Biochemist: The target is a Betaproteobacteria protein, Bacteriocin-protection, YdeI or OmpD-Associated.

Target sequence: MPQPPADPVLRCTATLARKDPRLPVYVVIPHAVVALWELQATTVVEGSANGHALGRRTLKRWDASPKSPWFLEFTAPWCKSAGVAVGDALQLELTRADTEVPAELQALLAQAPQLAAAWKKRSDALRRAAMEHIRAGKSASTRERRAALLAQQLRDGL

Starting minibinder: NIEAEFFEKLEEAKKSPTASEYLKKMIKIVEDIDKKYKDDPNFQEVMDYAVEILVEVYDQYEAELN

Folding the sequences together gives this model.
């Protein structure tokens, strides 16, 4: 069975900047660089910056224009561990990440209608955070344990 | 405004004695901001940052259970 083509890897250099001292630092990625992905909406990416793993991060549209650039945000702890600060250049290597409900969580939701209902009622941000935490598990058993923790929180009305 | 409320509540949540309490407070903050500020022009920026924090807090919570 043929596999769908892999997304192209996005490689570019971008400079760390700060908009507000209370918010993360960020980089701006020009439209020409992201155009390969034909993005329509906010997209989750993964990869590395200066060889340091990024985990999953949200790639966001800068403005409403047809050729809008996009941007990524970085936390202070990540910047400290990577040895970078505002004004520094980052060598980015990015791919799009899977945004579907993790299989381990989907299996639990399929077995329990009350659980599925509670999941559906969660705000988008809460669902995104839970899914990203589950996906970050490097083994199936870790992802299953994290899905079970979420399921228990949903049962407890969290 | 949305940033002031979010960051004030975040600073209080960071003072929680356990990751379990920190997580509970962050969930509440996100639900309250989602309901109150959905139409705010800065809504998506604040909520995207909140997601990054929540993932880190989930990591702390999982570590605490060990």
């Amino acid at each position: 069975m043929p596999q769908p083509p892999a997304d192209p890897v996005l490689r570019c250099t971008a400079t760390l900047a700060r908009k507000d001292p209370r918010l993360p630092v960020y980089v701006v990625i020009p439209h020409a660089v992201v155009a390969l992905w034909e993005l329509q909406a906010t997209t989750v990416v993964e990869g590395s910056a200066n060889g340091h793993a990024l985990g999953r991060r949200t790639l966001k549209r800068w403005d409403a224009s047809p050729k809008s650039p996009w941007f990524l945000e970085f936390t202070a702890p990540w910047c400290k561990s990577a040895g970078v600060a505002v004004g520094d250049a980052l060598q980015l290597e990015l791919t799009r990440a899977d945004t579907e409900v993790p299989a381990e969580l989907q299996a639990l939701l399929a077995q329990a209608p009350q659980l599925a209902a509670a999941w559906k009622k969660r705000s988008d941000a809460l669902r995104r955070a839970a899914m990203e935490h589950i996906r970050a598990g490097k083994s199936a058993s870790t992802r299953e344990r994290r899905a079970a923790l979420l399921a228990q929180q949903l049962r407890d009305g969290l | 405004n949305i940033e002031a409320e979010f960051f004030e509540k975040l600073e209080e949540a960071k003072k929680s004695p356990t990751a379990s309490e920190y997580l509970k407070k962050m969930i509440k903050i996100v639900e309250d901001i989602d309901k109150k500020y959905k139409d705010d022009p800065n809504f998506q920026e604040v909520m995207d940052y909140a997601v990054e924090i929540l993932v880190e807090v989930y990591d702390q919570y999982e570590a605490e259970l060990n």

Structural biologist: Every structure and binding outcome here is a computed prediction, untested by experiment.

Biochemist: I can only afford predicted improvements. Does editing the binder's Glu31 to Arg, Val51 to Asp, Tyr58 to Glu and Asp59 to His qualify? The originals touch target residues including Leu126, Ala129 and His133.

Structural biologist: It doesn't; predicted binding falls sharply, with no reliable pose. Burying new charges may hurt, but no edit can be singled out.

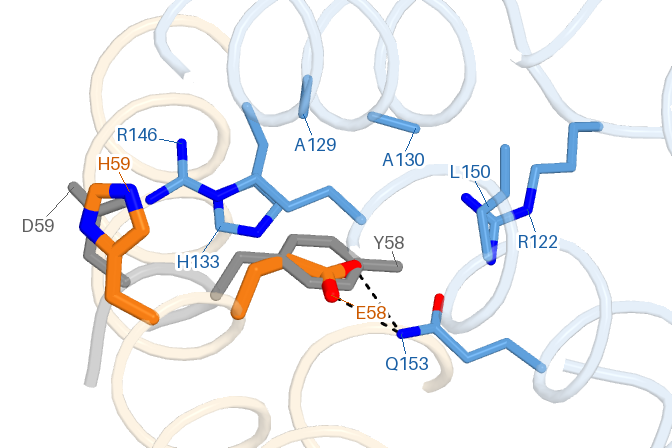
Tyr58 to Glu and Asp59 to His, old side chains gray and new orange, with target residues including Ala129 and His133 in blue. Throughout, dashed lines are the polar contacts of just the one model drawn; the discussion ignores those that don't recur across predictions.

Biochemist: What does Tyr58 to His do to the complex? The tyrosine hydrogen-bonds to target Arg122 and Gln153 and rests against Ala129 and His133.

Structural biologist: It strengthens the modelled complex and becomes the running best. Of those partners, histidine keeps only His133, but binder Asn42, Glu45 and Val46 gain contacts. Perhaps the smaller ring lets helix 3 settle better.

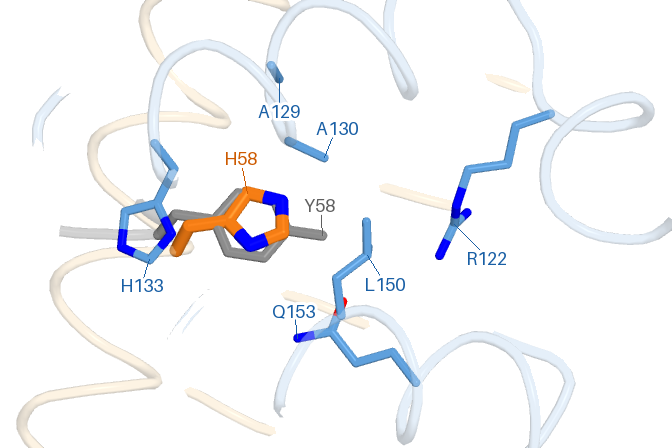
Tyr58 to His beside target Arg122, His133 and Gln153.

Biochemist: Does Glu62 to Lys make a better or worse binder? The glutamate forms salt bridges with target Arg145 and Arg146.

Structural biologist: A far worse one in prediction, with no convincing placement. Lysine probably turns attraction into repulsion.

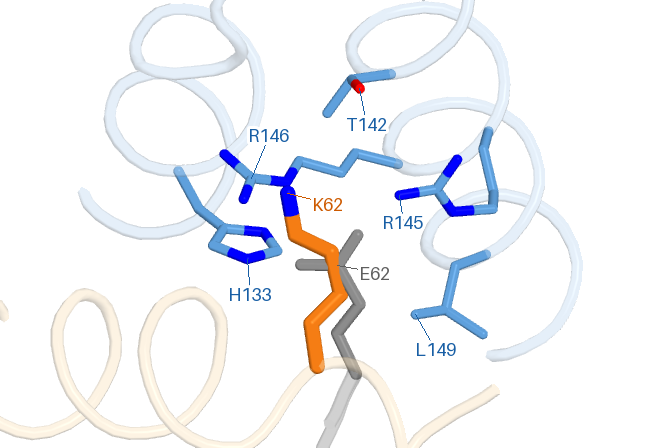
Glu62 to Lys, overlaid on the earlier pose, near target Arg145 and Arg146.

Biochemist: Binder Tyr49 lies against target Leu23 and Pro24. True or false: Tyr49 to Lys about equals the running best?

Structural biologist: False; it is predicted to bind worse. Lysine keeps Pro24 but loses target Leu23, suggesting a ring covers this nonpolar loop patch better.

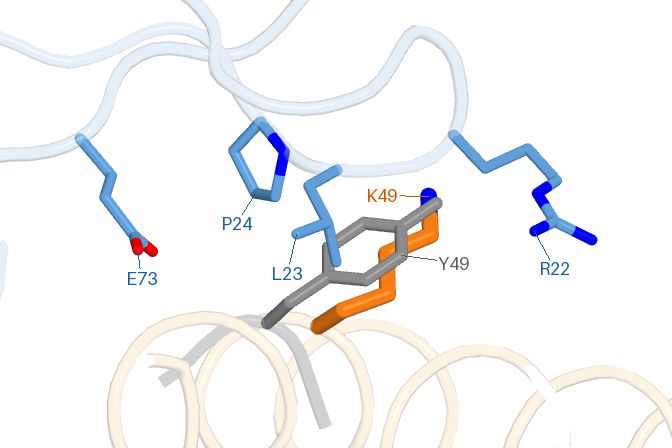
Tyr49 to Lys beside target Leu23 and Pro24.

Biochemist: Does Leu54 to Lys cost us anything? The leucine nestles against target Leu126 and Ala129.

Structural biologist: Yes, much of the predicted binding, and no dependable pose remains. This hydrophobic patch probably cannot accommodate a charge.

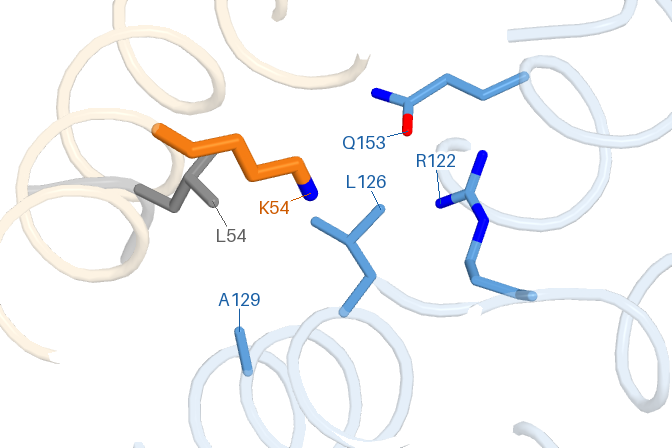
Leu54 to Lys beside target Leu126 and Ala129.

Biochemist: Is Glu3 to Asp, in helix 1, harmful or helpful? The glutamate sits near target Asp20, also negative.

Structural biologist: Neither; it is predicted to be roughly neutral and isn't kept. Aspartate leaves the same like charges close together.

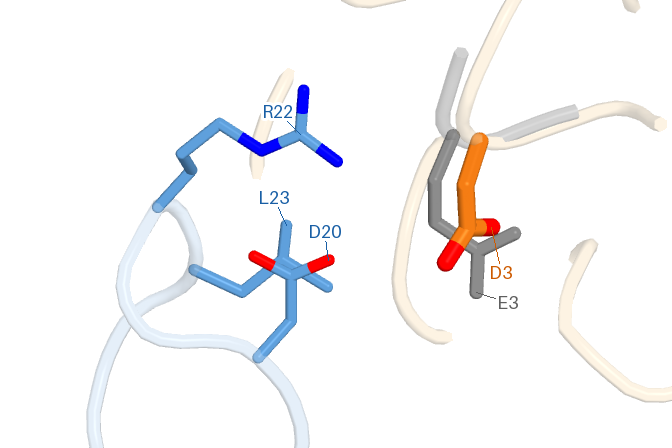
Glu3 to Asp near target Asp20.

Biochemist: Does Glu31 to Trp, in helix 2, qualify as an improvement? The glutamate touches target Leu126.

Structural biologist: It doesn't; predicted binding drops. Tryptophan adds contacts with target Gln153 and Leu154, but in a different pose, so its bulk may disturb the fit.

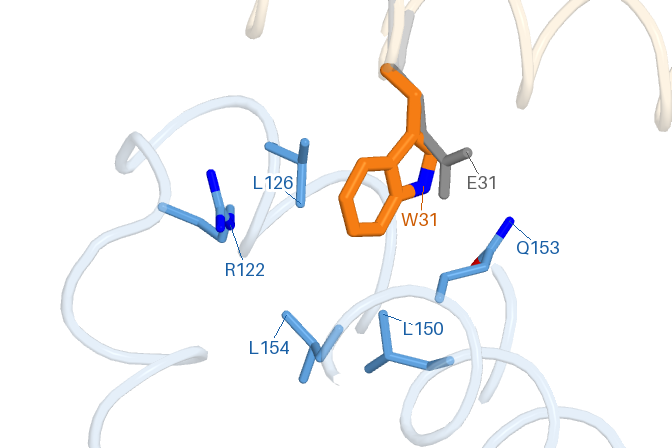
Glu31 to Trp near target Leu126 and Gln153, with the old binder overlaid on the new pose.

Biochemist: What does Glu45 to Gln do to the complex? The glutamate pairs with target Lys19, touches Leu23 and Phe71, and lies near Glu73.

Structural biologist: It strengthens the predicted complex and is carried forward. Glutamine gives up the salt bridge but hydrogen-bonds to target Glu73 and the Pro24 backbone. Removing the charge probably relieves repulsion from Glu73.

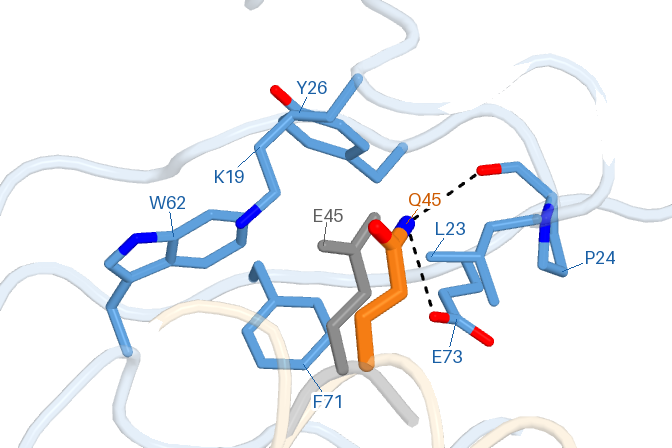
Glu45 to Gln among target Lys19, Pro24, Phe71 and Glu73.

Biochemist: Is the binder better or worse with Ile27 to Tyr? The isoleucine meets target Leu126 and Leu158.

Structural biologist: Worse, as modelled. Tyrosine keeps both and adds hydrogen bonds to target Arg122 and Gln153. Binder Leu54 loses target Leu126, however, which hints at crowding.

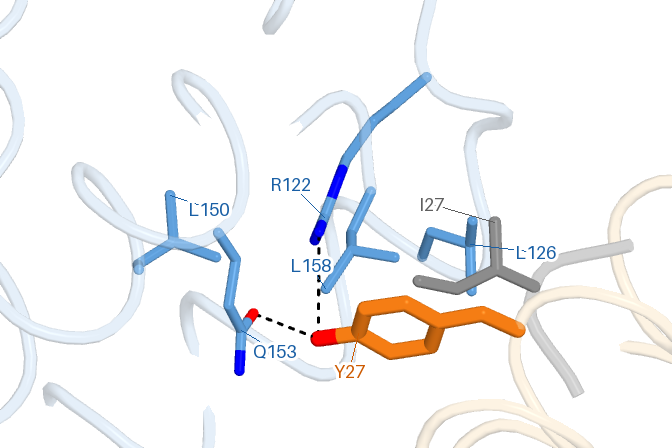
Ile27 to Tyr beside target Arg122, Leu126 and Gln153.

Biochemist: Does Glu31 to Asp cost anything, given the glutamate's contact with target Leu126?

Structural biologist: No; predicted binding holds, though the edit isn't kept. Aspartate only grazes target Ser123 and Leu126, so that contact seems dispensable.

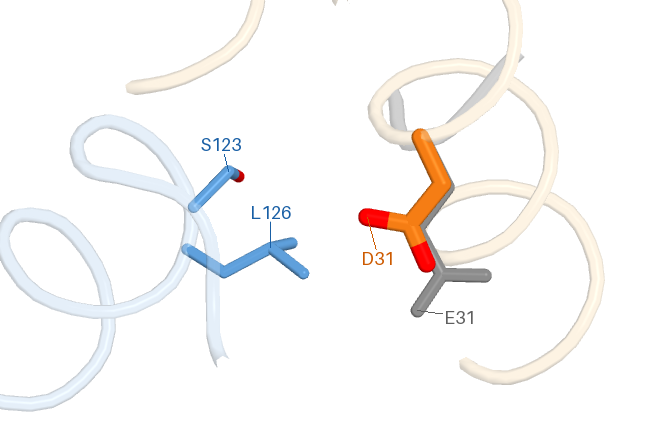
Glu31 to Asp near target Ser123 and Leu126.

Biochemist: Is combining Glu3 to Lys, Gln45 to Glu, Tyr49 to Glu and His58 to Tyr harmful or helpful? The current residues neighbor target Asp20, Glu73, Pro24 and His133, respectively.

Structural biologist: Harmful to predicted binding. Tyr58 regains its hydrogen bonds, but the other three make no lasting contact. Undoing both earlier gains plausibly contributes.

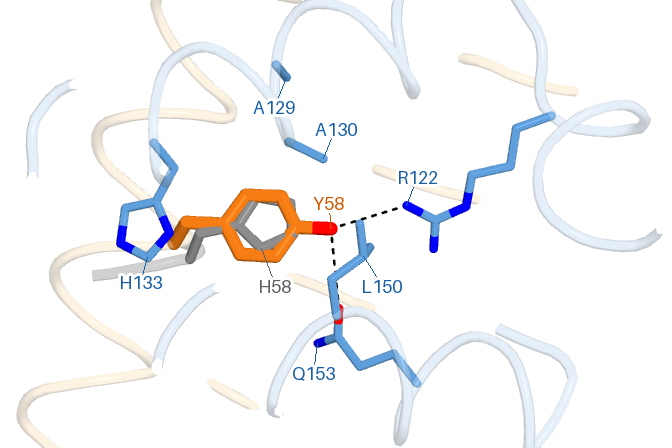
His58 to Tyr beside target Arg122, His133 and Gln153.

Biochemist: Do Lys9 to Arg, Met47 to Asp, Val55 to Gln and Tyr61 to Arg together merit my budget? Lys9 has no stable contact, Met47 skims the target, Val55 touches target Ala129, and Tyr61 touches target Gln153.

Structural biologist: They do; predicted binding rises, giving a new running best. Asp47 forms salt bridges with target Lys60 and Arg128, Gln55 adds target Glu132, and Arg61 hydrogen-bonds to the backbone of target Leu149. Arg9 stays unengaged. The charge pairing looks useful, but no edit is isolated.

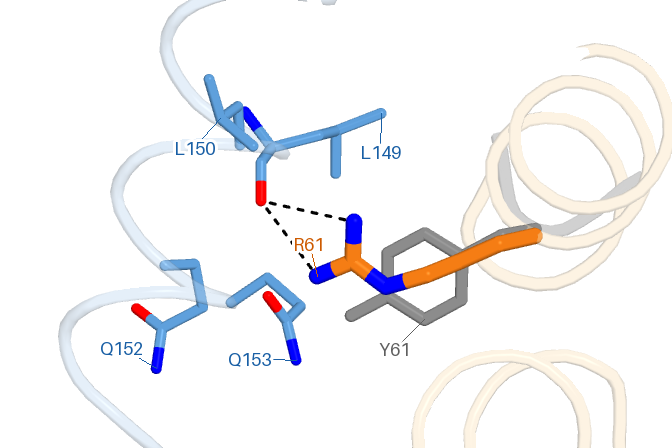
Tyr61 to Arg beside target Leu149 and Gln153.

Biochemist: What do Glu31 to Phe, Glu52 to Tyr, Glu62 to Gln and Asn66 to Leu do to the complex? Glu62 pairs with target Arg145 and Arg146, Glu52 lies near target Glu73, and the others hardly make contact.

Structural biologist: They greatly weaken it in prediction. The binder docks differently, with Phe31 against target Leu126, Tyr52 against target Pro24, and Leu66 free. Gln62 hydrogen-bonds to target Lys138 instead of the arginines. Both the lost salt bridges and the bulk at 31 are suspects.

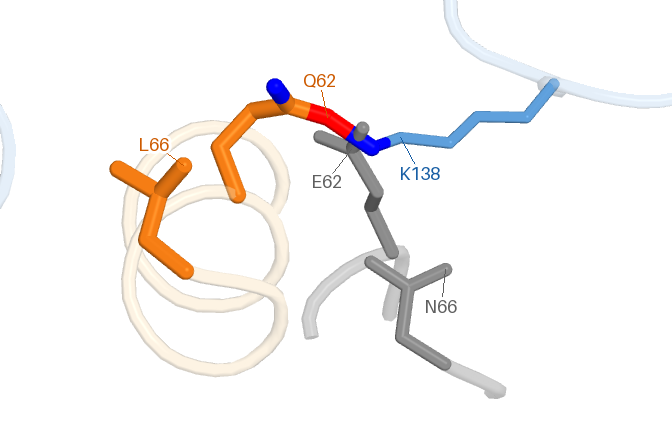
Glu62 to Gln and Asn66 to Leu with target Lys138, the old binder overlaid on the new pose.

Biochemist: Better or worse with Glu62 to Arg? Besides its salt bridges, the glutamate touches target His133 and Leu149.

Structural biologist: Far worse in prediction, with no trustworthy pose. As with lysine, the target's arginines probably repel the positive charge.

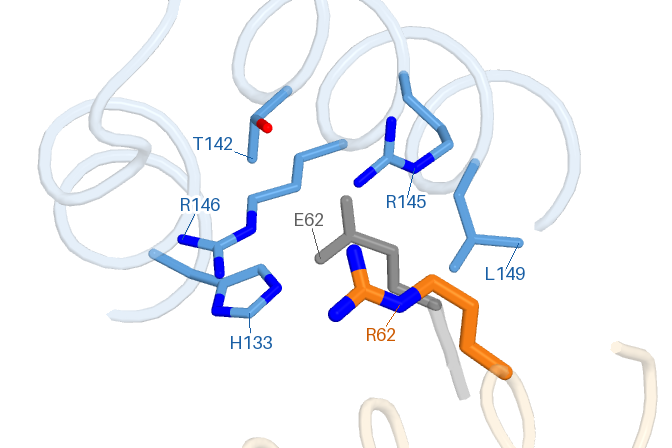
Glu62 to Arg, overlaid on the earlier pose, near target Arg145 and Arg146.

Biochemist: True or false: a variant with Asn42 to Lys, Gln44 to Lys, Tyr49 to Arg and Asp59 to Ala matches the running best? The tyrosine covers target Leu23 and Pro24; the others hydrogen-bond to target Lys19, Lys60 and His133, respectively.

Structural biologist: False; computed binding is worse. All four positions lose most or all of their contact. The new lysines may be repelled by the target's own.

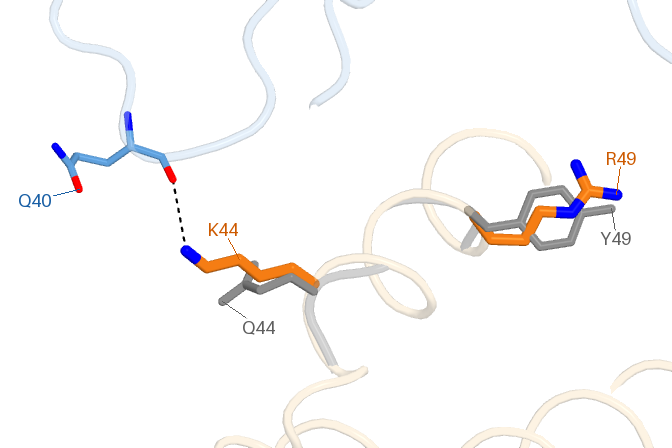
Gln44 to Lys and Tyr49 to Arg with target Gln40, the old binder overlaid on the new pose.

Biochemist: Is there a cost to Tyr49 to Glu, Gln55 to Val, His58 to Tyr and Asp59 to Pro? Their current target partners include Pro24, Glu132 and His133.

Structural biologist: Yes, a large predicted loss. Glu49 disengages, Val55 loses target Glu132, and Tyr58 hydrogen-bonds to target Gln153. Pro59 touches target His133 without the hydrogen bond and may distort helix 3, though the blame can't be apportioned.

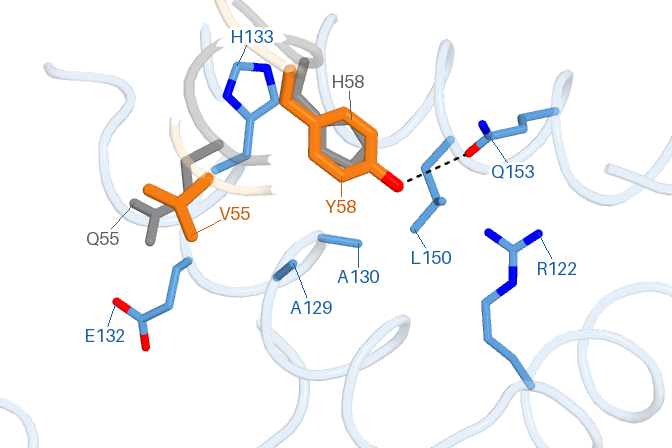
His58 to Tyr and Gln55 to Val beside target Ala129, Glu132 and His133.

Biochemist: Is Glu31 to Phe alone harmful or helpful? The glutamate now just brushes target Leu126.

Structural biologist: Very harmful to predicted binding, leaving no credible pose. Together with tryptophan, this suggests aromatic bulk fits poorly here, though the contacts don't explain the severity.

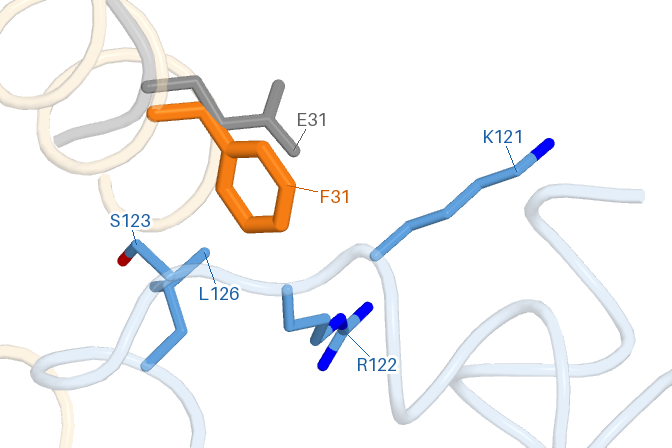
Glu31 to Phe, overlaid on the earlier pose, near target Ser123 and Leu126.

Biochemist: Does Leu54 to Tyr qualify for my budget? The leucine still sits against target Leu126 and Ala129.

Structural biologist: It doesn't; predicted binding falls steeply. Tyrosine keeps both and hydrogen-bonds to target Gln153, but binder Gln44 loses target Lys60 and Trp62. The larger ring may lever helix 3 out of place.

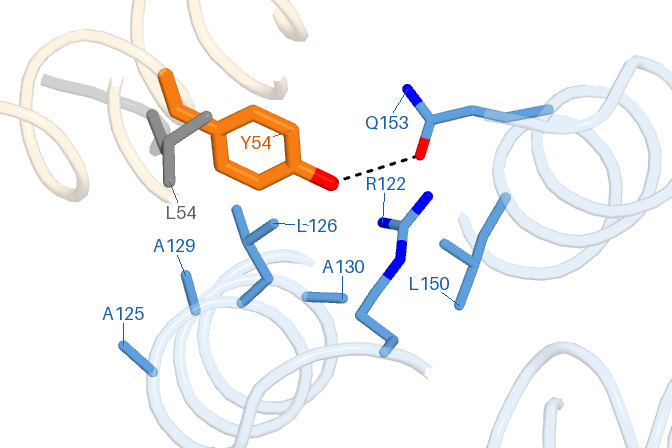
Leu54 to Tyr beside target Leu126, Ala129 and Gln153.

Biochemist: What do Phe7 to Tyr, Tyr49 to Lys, Asp59 to Ala and Arg61 to Tyr do to the complex? The first two touch the target loop around Leu23; the others hydrogen-bond to target His133 and Leu149.

Structural biologist: They weaken the modelled complex severely. The pose shifts, Tyr7 and Lys49 leave the loop, and Ala59 and Tyr61 lack those hydrogen bonds. Several anchors probably loosen together.

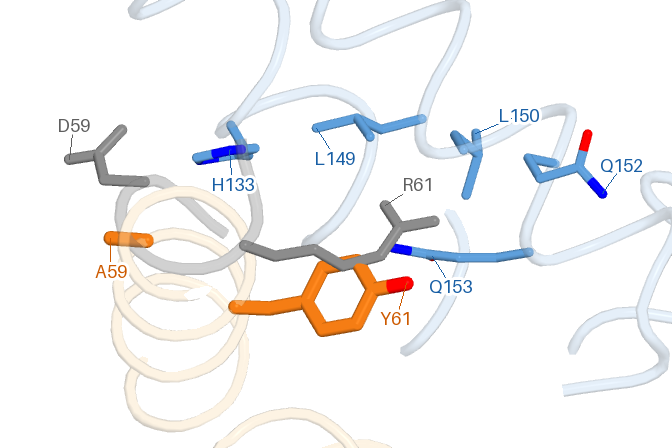
Arg61 to Tyr and Asp59 to Ala near target His133, Leu149 and Gln153.

Biochemist: Which design is best overall?

Structural biologist: The one carrying Tyr58 to His, Glu45 to Gln, Lys9 to Arg, Met47 to Asp, Val55 to Gln and Tyr61 to Arg. It is predicted to bind far better than the start, with a confidently modelled interface.

Final sequence: NIEAEFFERLEEAKKSPTASEYLKKMIKIVEDIDKKYKDDPNFQQVDDYAVEILQEVHDQREAELN

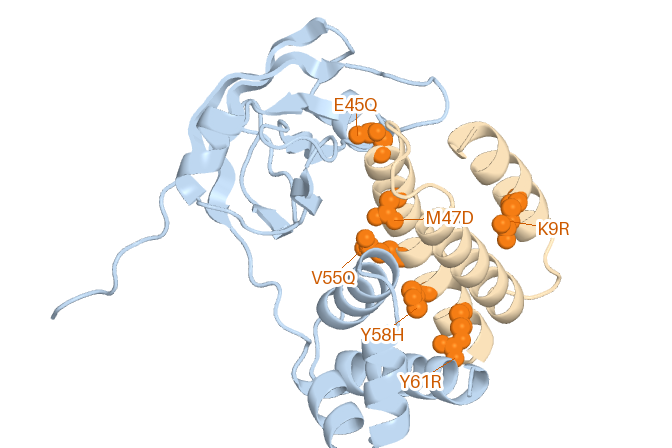
The final complex, target pale blue and binder pale orange, with side chains that differ from the start as orange spheres.

Biochemist: What does this target want from a binder?

Structural biologist: The predictions favor an interface carried mainly by helix 3. They prefer glutamate at 62 facing target Arg145 and Arg146, leucine at 54 against target Leu126 and Ala129, and tyrosine at 49 over target Leu23 and Pro24. Histidine beats tyrosine at 58, and neutral glutamine beats glutamate at 45. Binder Asp47, Gln55 and Arg61 are supported only as a group, alongside Arg9.

They disfavor positive charge at 62, lysine at 49 or 54, and aromatic bulk at 27, 31 or 54. Extra hydrogen bonds are no guarantee: several large rings reach target Gln153 while predicted binding falls.